Researcher: A phenylalanine juts from a helix at this site on the target, a stress-response A/B barrel domain-containing protein from leotiomyceta. The binder is an antibody Fv.

The target sequence: MTTTGVMHLVLFKLKDSLTEEQVKEFCDDMLALKSLCVHHETREPYIINSSGGRDNSPEGAQGGFTHGFVVEFSNEEQRDYYVFKDPAHQAFVKKNSPRFDDVRVLDYTKSVY

The starting design: VH: EVQLVESGAEVKKPGSSVKVSCKASGGTFRDYLFSWVRQAPGQGLEWMGRIVVRYKIARYAQKFQGRVTITADESTSTAYMELSSLRSEDTAVYYCARDKSHRIYKITAYWGQGTTVTVSS VL: QSALTQPASVSGSLGQSVTISCTGTSSDVEYLELVSWYQQHPGKAPNLMIYDDKRNPGVSNRFSGSKSGNTASLTISGLQAEDEADYYCSSNEDMFISVFGGGTKLTVL

Computed backbone of the complex, before any changes:
């Protein structure tokens, strides 16, 4: 089988005003999407892997972004469903959008340069 | 600087379809998002839908789901909106607009001149 | 689908200030995370004036936007004759679905 995985990179600039508990809740919500996001046709989870954490880059090139997450999909269709249609993802955004000042997204297909 | 030029006015009979075009110039077309917004005579603005050109994915307002189709052609840098099963209350000016992103949301930033569609028997 | 409510009309005299409100329902509080304002003169396409707390490039500093709770406000100071127009607010149901308010006609007296 040939899998052309799609990686979804998301950087968040969380608000300085968040408490440590609020930051943890944000991160837990983001990571919970792996189990909460199910595809409407298959009724199965479709996120292959998800990870993230707080920036600790010493280079000073993070541009004010505080947290990064990587989400892995099997293909573009599943990434597109996540972005455009998945109700768990939409609920995450509605709940958590007040907690960040900025977001940057970059997607790539593995090994396509 | 992006410019949007829409197709000319149309007169249609009830039950037919209309397809309005919006040619974009400036910038990189596949990086754009386009909205379609209509305005019936004497009425307010009504957002119909949006397309993400790169991925050819459209989202629609619930009111128009099932009747509207929004597409884009990269080779001609043109976005399209087709509305089917026309009724007299679909008489309106139809605007295309290029959206920009801000804080995860999309904002309708640059507007075409509008296309008048008249539906009459 | 959720609605944004605007007053049908407001008026103000030359040189005064006027504020136009845009209110979501209680179920739409999250919608008002980012509110945009548009000006439309008769027979013309709308123009983006304000998005979030920022003026669109080229827009006079007489125009400002603010938000409190589920109500956003457009304030126009130093009213001029050319400010007479229809004004629309807009917000988002989700990342890709937008909605407009019903519009407010501003009359400059």
């Amino acid at each position: 089988m040939t899998t052309t995985g799609v990686m979804h990179l998301v950087l968040f600039k969380l608000k300085d005003s968040l408490t440590e508990e609020q930051v943890k809740e944000f991160c837990d919500d983001m990571l919970a999407l792996k189990s909460l996001c199910v595809h409407h046709e298959t009724r199965e989870p479709y996120i292959i892997n998800s990870s993230g954490g707080r920036d600790n880059s010493p280079e000073g090139a993070q541009g004010g972004f505080t947290h990064g997450f990587v989400v892995e999909f099997s293909n573009e269709e599943q990434r597109d469903y996540y972005v455009f249609k998945d109700p768990a993802h939409q609920a995450f955004v509605k709940k958590n959008s007040p907690r960040f000042d900025d977001v940057r997204v970059l997607d790539y297909t593995k090994s396509v340069y | 600087e992006v410019q949007l030029v829409e197709s000319g006015a149309e007169v249609k009979k009830p039950g037919s379809s209309v397809k309005v075009s919006c040619k974009a110039s400036g910038g990189t077309f596949r990086d754009y998002l386009f909205s379609w917004v209509r305005q019936a005579p004497g009425q307010g603005l009504e957002w119909m839908g949006r397309i993400v050109v790169r991925y050819k994915i459209a989202r629609y307002a619930q009111k128009f789901q099932g009747r509207v189709t929004i597409t884009a052609d990269e080779s001609t840098s043109t976005a399209y909106m087709e509305l089917s099963s026309l009724r007299s209350e679909d008489t309106a000016v139809y605007y295309c607009a290029r959206d920009k992103s801000h804080r995860i949301y999309k904002i309708t930033a640059y507007w075409g001149q509008g296309t008048t569609v008249t539906v009459s028997s | 689908q959720s609605a944004l409510t605007q007053p049908a009309s407001v008026s103000g005299s030359l040189g005064q200030s006027v504020t136009i409100s845009c209110t979501g329902t209680s179920s739409d509080v999250e919608y008002l995370e980012l509110v945009s304002w548009y000006q439309q003169h008769p027979g013309k396409a709308p123009n983006l004036m304000i998005y979030d707390d920022k003026r669109n490039p080229g827009v006079s500093n007489r125009f400002s936007g603010s938000k409190s709770g589920n109500t956003a406000s457009l304030t126009i100071s130093g009213l001029q004759a050319e400010d007479e127009a229809d004004y629309y607010c807009s917000s988002n149901e989700d990342m890709f679905i937008s909605v407009f308010g019903g519009g407010t006609k501003l009359t400059v007296l």

How do they meet?

Modeller: Every structure and outcome here is predicted, not measured. Numbering runs sequentially along each chain; binder residues are marked VH or VL, and unmarked ones are the target's. That phenylalanine, Phe84, lies against VH Val52, VH Ile57 and VL Phe96, while VH Arg59 hydrogen-bonds to its backbone. VH Ile104 and VL Met95 meet a second patch around Val93.

Researcher: Imagine aspartate in place of VL Tyr31, alanine in place of VL Glu33 and tryptophan in place of VL Phe96. How does affinity compare?

Modeller: It is predicted to be much higher, making this the current lead. The tryptophan, in CDR-L3, still covers Val83 and Phe84 and adds a hydrogen bond to the Val83 backbone, which a phenylalanine ring cannot donate. In CDR-L1, VL position 31 has no stable contact either way, and the alanine gives up Pro98. Elsewhere, VH Arg103 reaches Asp101 and the VL Met95 backbone bonds to Gln90. Tryptophan plausibly helps, but its share isn't isolated.

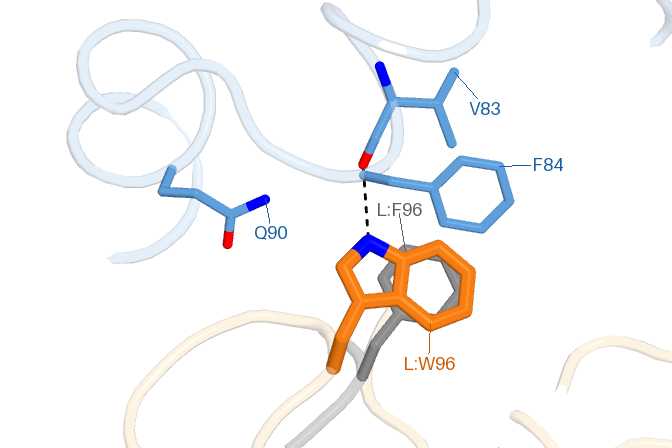
Tryptophan (orange) in place of VL Phe96 (gray), with target Val83, Phe84 and Gln90 in blue. In every panel, a dashed line is a polar contact in that particular model; a bond that most other predictions lack is treated as absent in the text.

Researcher: What does histidine in place of VH Tyr55 do to the interaction?

Modeller: It tightens the modelled interaction and is kept. The CDR-H2 tyrosine only grazes Arg79, whereas histidine rests on Phe84. The smaller ring probably fits better beside that phenylalanine.

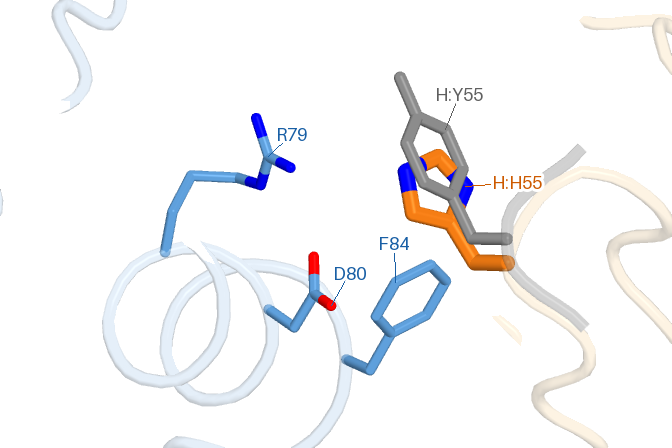
Histidine in place of VH Tyr55, with Arg79, Asp80 and Phe84.

Researcher: What does leucine in place of VH Ile104 do to affinity?

Modeller: It raises predicted affinity and carries forward. Both isomers reach from CDR-H3 to Val93, Phe100 and Val103. VH Arg103 shifts its packing from Asp101 to Phe100, and VH Tyr105 loses its hydrogen bond to Ser97. Those contacts don't explain the gain, though leucine's branching may suit this hydrophobic patch better.

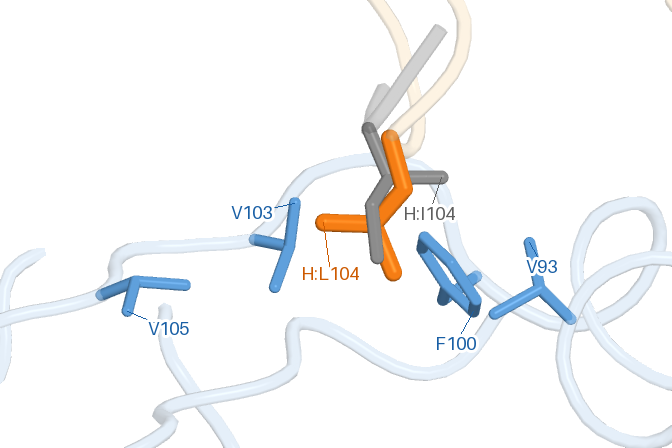
Leucine in place of VH Ile104, with Val93, Phe100, Val103 and Val105.

Researcher: How does a design compare with alanine in place of VH Val52, leucine in place of VH Ile57 and lysine in place of VH Arg103?

Modeller: Its computed affinity is higher, and all three join the current lead. Alanine still touches Phe84, and leucine spans Asp80 and Phe84, where isoleucine by now meets only Phe84. Lysine, like arginine, hydrogen-bonds to the Phe100 backbone and sits near the similarly charged Lys15, but also lies against Asp101. The added packing may help, though no single mutation can take credit.

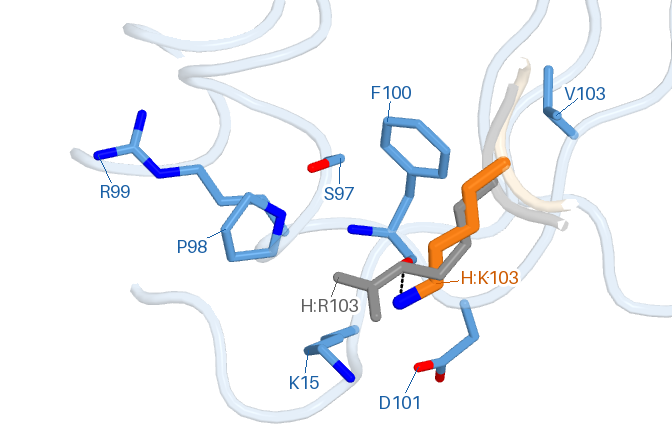
Lysine in place of VH Arg103, with target residues including Lys15, Phe100 and Asp101.

Researcher: What happens to the interaction with arginine in place of VH Leu57, tyrosine in place of VL Asp94 and leucine in place of VL Trp96?

Modeller: It is predicted to loosen greatly, so the current lead stays. Arginine only brushes Asp80 and Phe84. The new leucine keeps Phe84 but loses both packing and hydrogen bond at Val83, while tyrosine meets Gln90 as aspartate does. VH Ala52 leaves Phe84, and VL Met95 stops packing against His89 and Gln90. Thinner cover around Phe84 is a likely contributor.

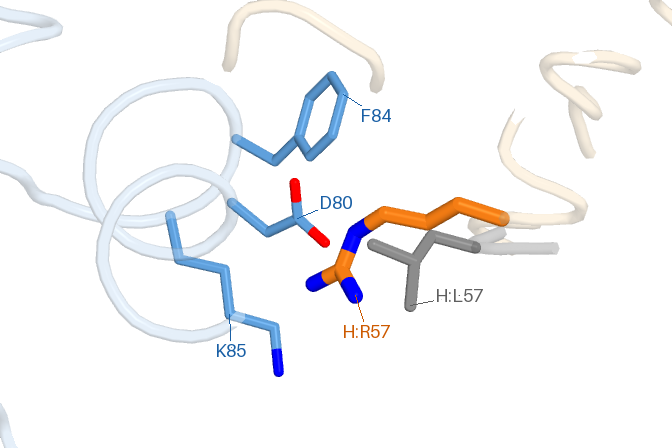
Arginine in place of VH Leu57, with Asp80, Phe84 and Lys85.

Researcher: What do isoleucine in place of VH Lys103, isoleucine in place of VH Tyr105 and arginine in place of VL Trp96 do to affinity?

Modeller: They lower predicted affinity sharply. The outgoing residues supply hydrogen bonds to the Phe100 and Val83 backbones, plus aromatic packing against Val93 and Phe84. The variant can't be placed reliably on the target, so its contacts and the cause remain unknown.

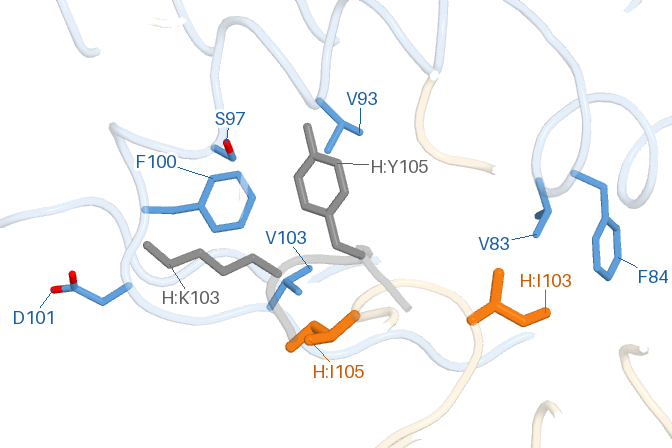
Isoleucines in place of VH Lys103 and VH Tyr105, overlaid on the earlier design's pose, with target residues including Val93, Phe100 and Asp101.

Researcher: Suppose the only mutation is glutamine in place of VL Asp94. How does that compare?

Modeller: Expected affinity is lower than the current lead's. Both side chains touch Gln90, but the neighbouring VL Met95 loses its backbone hydrogen bond to that residue. The shorter, charged aspartate may hold CDR-L3 in a better shape.

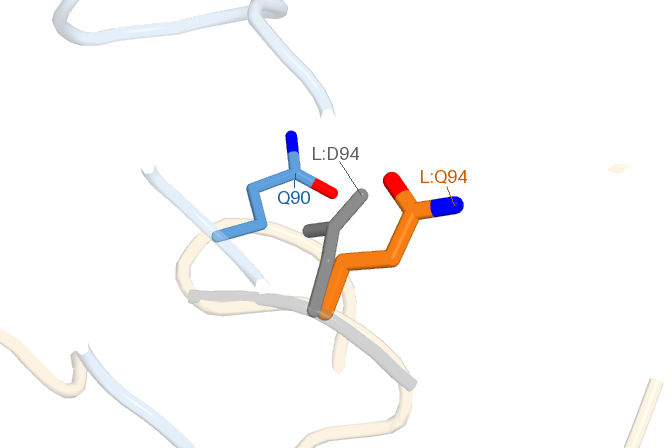
Glutamine in place of VL Asp94, with Gln90.

Researcher: Say what lysine in place of VL Glu30 does to the interaction.

Modeller: Nothing notable; the predicted interaction holds, and the current lead is unchanged. Glutamate forms a salt bridge with Lys94, while lysine finds no lasting partner. That bridge seems worth little, perhaps because water competes for both charges.

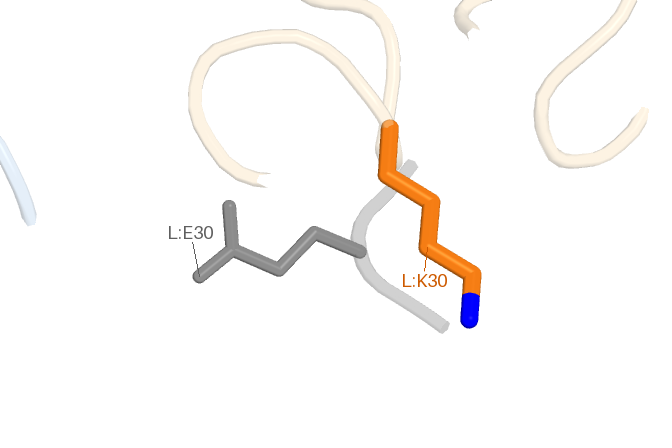
Lysine in place of VL Glu30, with the old binder overlaid on the new pose and no target residue near enough to draw.

Researcher: What does phenylalanine in place of VL Asp94 do to affinity?

Modeller: It lowers computed affinity. Contact with Gln90 persists, but VH Ala52 loses Phe84, VH Leu57 loses Asp80 and VL Met95 loses His89. Losses in both chains suggest that the ring nudges the whole binder.

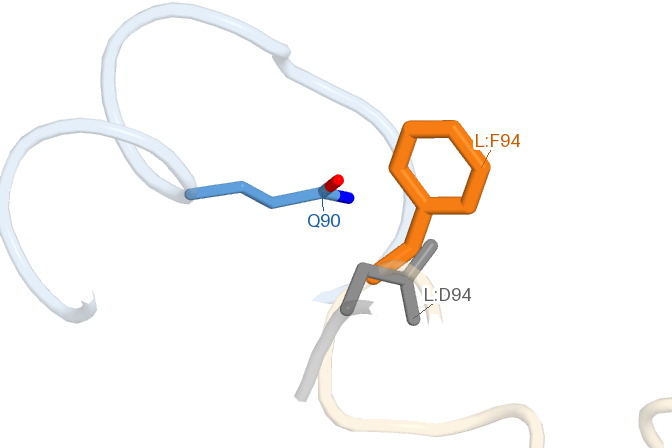
Phenylalanine in place of VL Asp94, with Gln90.

Researcher: Imagine valine in place of VH Leu57, arginine in place of VH Tyr105 and lysine in place of VL Asp94. Where does affinity stand?

Modeller: Far below the current lead's, by prediction. The shorter valine keeps Phe84 but misses Asp80. Arginine merely skims Val93, Lys94 and Ser97, where tyrosine rests on Val93. Lysine still meets Gln90, but the backbone hydrogen bonds from VL Asp31 to Lys94 and VL Met95 to Gln90 disappear. Extra positive charge near Lys94 may compound the lost packing.

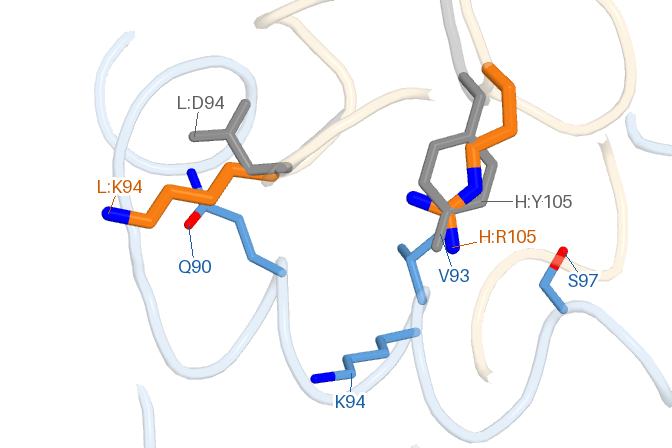
Arginine in place of VH Tyr105 and lysine in place of VL Asp94, with Gln90, Val93, Lys94 and Ser97.

Researcher: What does methionine in place of VH Lys103 do to the interaction?

Modeller: It loosens the modelled interaction. Methionine keeps Phe100 and Asp101, adds Asp102 and removes the positive charge near Lys15, but its side chain cannot donate a hydrogen bond to the Phe100 backbone. That bond appears to outweigh any repulsion.

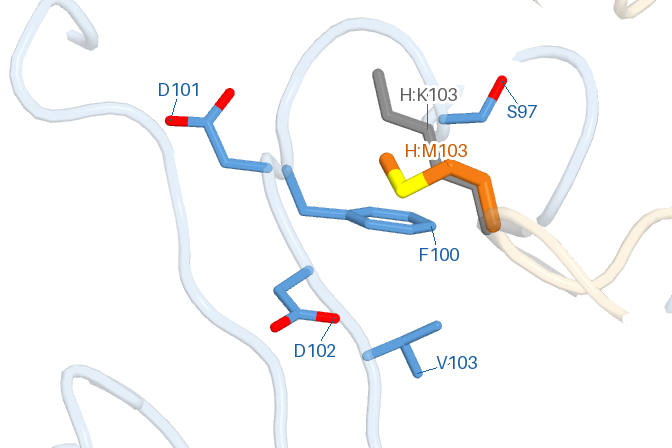
Methionine in place of VH Lys103, with Ser97, Phe100, Asp101, Asp102 and Val103.

Researcher: How does affinity respond to phenylalanine in place of both VH Ala52 and VH Leu104, plus glutamine in place of VL Asp94?

Modeller: Predicted affinity falls. VH Phe52 loses alanine's contact with Phe84. VH Phe104 adds Phe12, Phe100 and Val105 to the Val93 and Val103 that leucine touches in the current lead, and VH Lys103 gains a hydrogen bond to Ser97. Glutamine stays against Gln90, but it is unfavorable alone, so the rings' own effects are unclear.

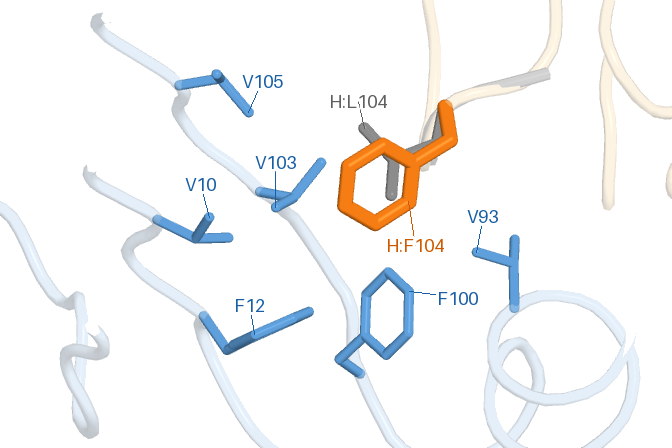
Phenylalanine in place of VH Leu104, with Val10, Phe12, Val93, Phe100, Val103 and Val105.

Researcher: How does a design compare with tyrosine in place of VH Leu104, leucine in place of VH Tyr105 and tryptophan in place of VL Glu30?

Modeller: Its expected affinity is lower. The new tyrosine adds Phe12 and Phe100, but VH Leu105 loses hold of Val93. Tryptophan trades the salt bridge for packing along Gln90, Val93 and Lys94. The hydrogen bonds from VH Lys103 to Phe100 and VL Asp31 to Lys94 vanish, so the added bulk may displace its neighbours.

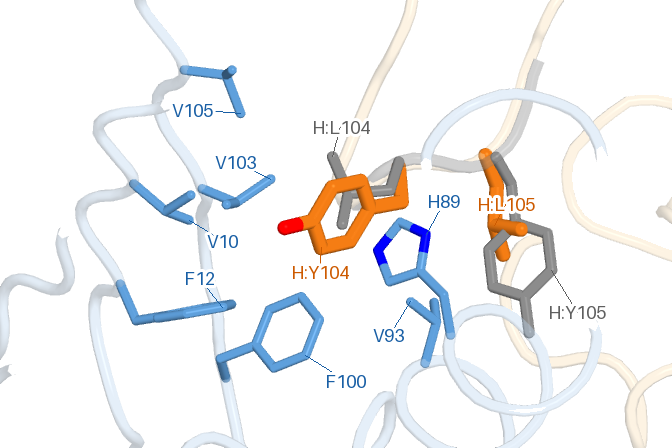
Tyrosine in place of VH Leu104 and leucine in place of VH Tyr105, with target residues including Phe12, Val93, Phe100 and Val103.

Researcher: Say what phenylalanine in place of VH Tyr105 does to the interaction.

Modeller: The computed interaction is about the same, and the current lead keeps tyrosine. The ring still rests on Val93 and also meets Ser97, while VL Asp31 loses its backbone bond to Lys94. The hydroxyl looks dispensable.

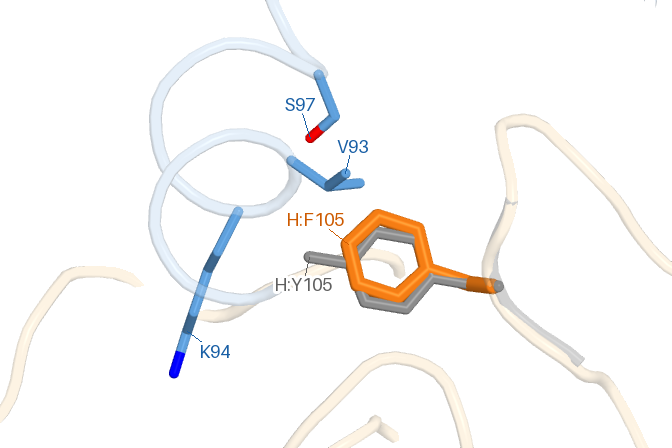
Phenylalanine in place of VH Tyr105, with Val93, Lys94 and Ser97.

Researcher: What happens to affinity with tryptophan in place of both VH Leu104 and VL Asp31, and tyrosine in place of VL Asp94?

Modeller: It drops steeply in the prediction. VH Trp104 keeps leucine's partners and adds Val10, Phe12, Phe92, Phe100 and Val105. However, VL Trp31 only grazes Lys94, without the backbone bond, and although tyrosine still touches Gln90, VL Met95 loses its bond there. The blame can't be divided, but wider hydrophobic contact doesn't rescue this design.

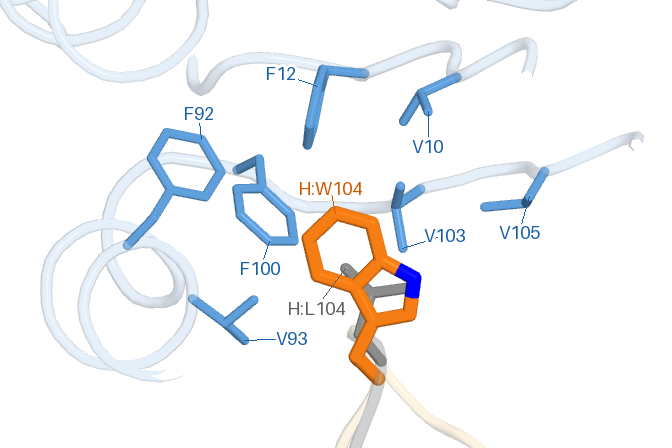
Tryptophan in place of VH Leu104, with target residues including Val10, Phe12, Phe92 and Val93.

Researcher: What do tyrosine in place of VH Arg59, histidine in place of VH Tyr105 and tyrosine in place of VL Met95 do to the interaction?

Modeller: They are predicted to loosen it greatly. VH Tyr59 keeps the hydrogen bond to the Phe84 backbone and adds packing there, but histidine scarcely reaches Val93 or Ser97. VL Tyr95 covers His89, Gln90 and Val93 like methionine, without the backbone bond to Gln90. VH Leu57 also loses Asp80, VL Asp94 loses Gln90, and VL Asp31 loses its bond to Lys94. These losses probably add up.

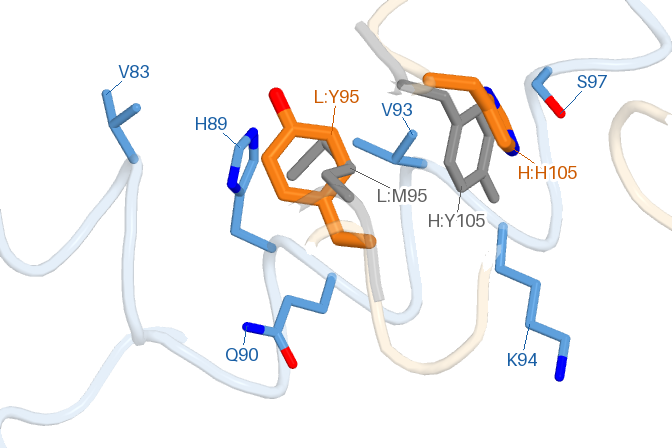
Tyrosine in place of VL Met95 and histidine in place of VH Tyr105, with target residues including His89, Gln90, Val93 and Ser97.

Researcher: Which design comes out best overall?

Modeller: The current lead, predicted to bind far better than the start. It carries VH Ala52, His55, Leu57, Lys103 and Leu104, with VL Asp31, Ala33 and Trp96.

Its sequence: VH: EVQLVESGAEVKKPGSSVKVSCKASGGTFRDYLFSWVRQAPGQGLEWMGRIAVRHKLARYAQKFQGRVTITADESTSTAYMELSSLRSEDTAVYYCARDKSHKLYKITAYWGQGTTVTVSS VL: QSALTQPASVSGSLGQSVTISCTGTSSDVEDLALVSWYQQHPGKAPNLMIYDDKRNPGVSNRFSGSKSGNTASLTISGLQAEDEADYYCSSNEDMWISVFGGGTKLTVL

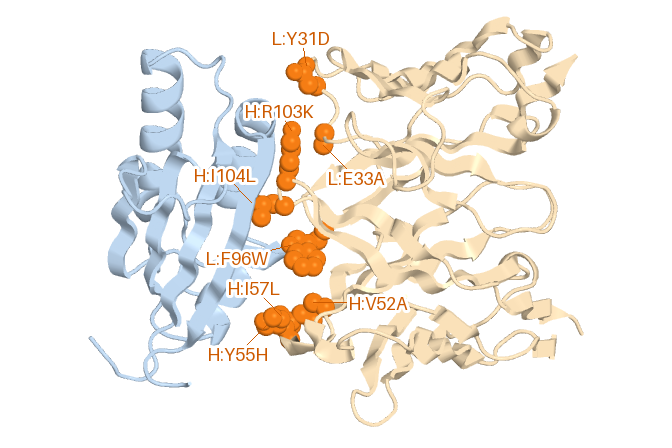
The whole final complex, with the target pale blue, the binder pale orange and side chains that differ from the start as orange spheres.

Researcher: So what does this target want from a binder?

Modeller: The predictions favor close cover of two hydrophobic patches, edged with hydrogen bonds to the target's backbone. Around Phe84, that means a compact histidine ring at VH 55, along with residues judged only in combination: small VH Ala52, aliphatic VH Leu57, and the hydrogen-bond donors VH Arg59 and VL Trp96. Around Val93, they favor leucine at VH 104, tyrosine or phenylalanine at VH 105, and a donor such as lysine at VH 103 for the Phe100 backbone. VL Asp94 and VL Met95 hold the stretch by Gln90, while the salt bridge from VL Glu30 appears optional.

They disfavor larger replacements for VL Asp94 and a nonpolar side chain at VH 103. Combinations that put arginine into the hydrophobic contacts or an aromatic ring at VH 104 also fare worse, even when that ring touches more of the target.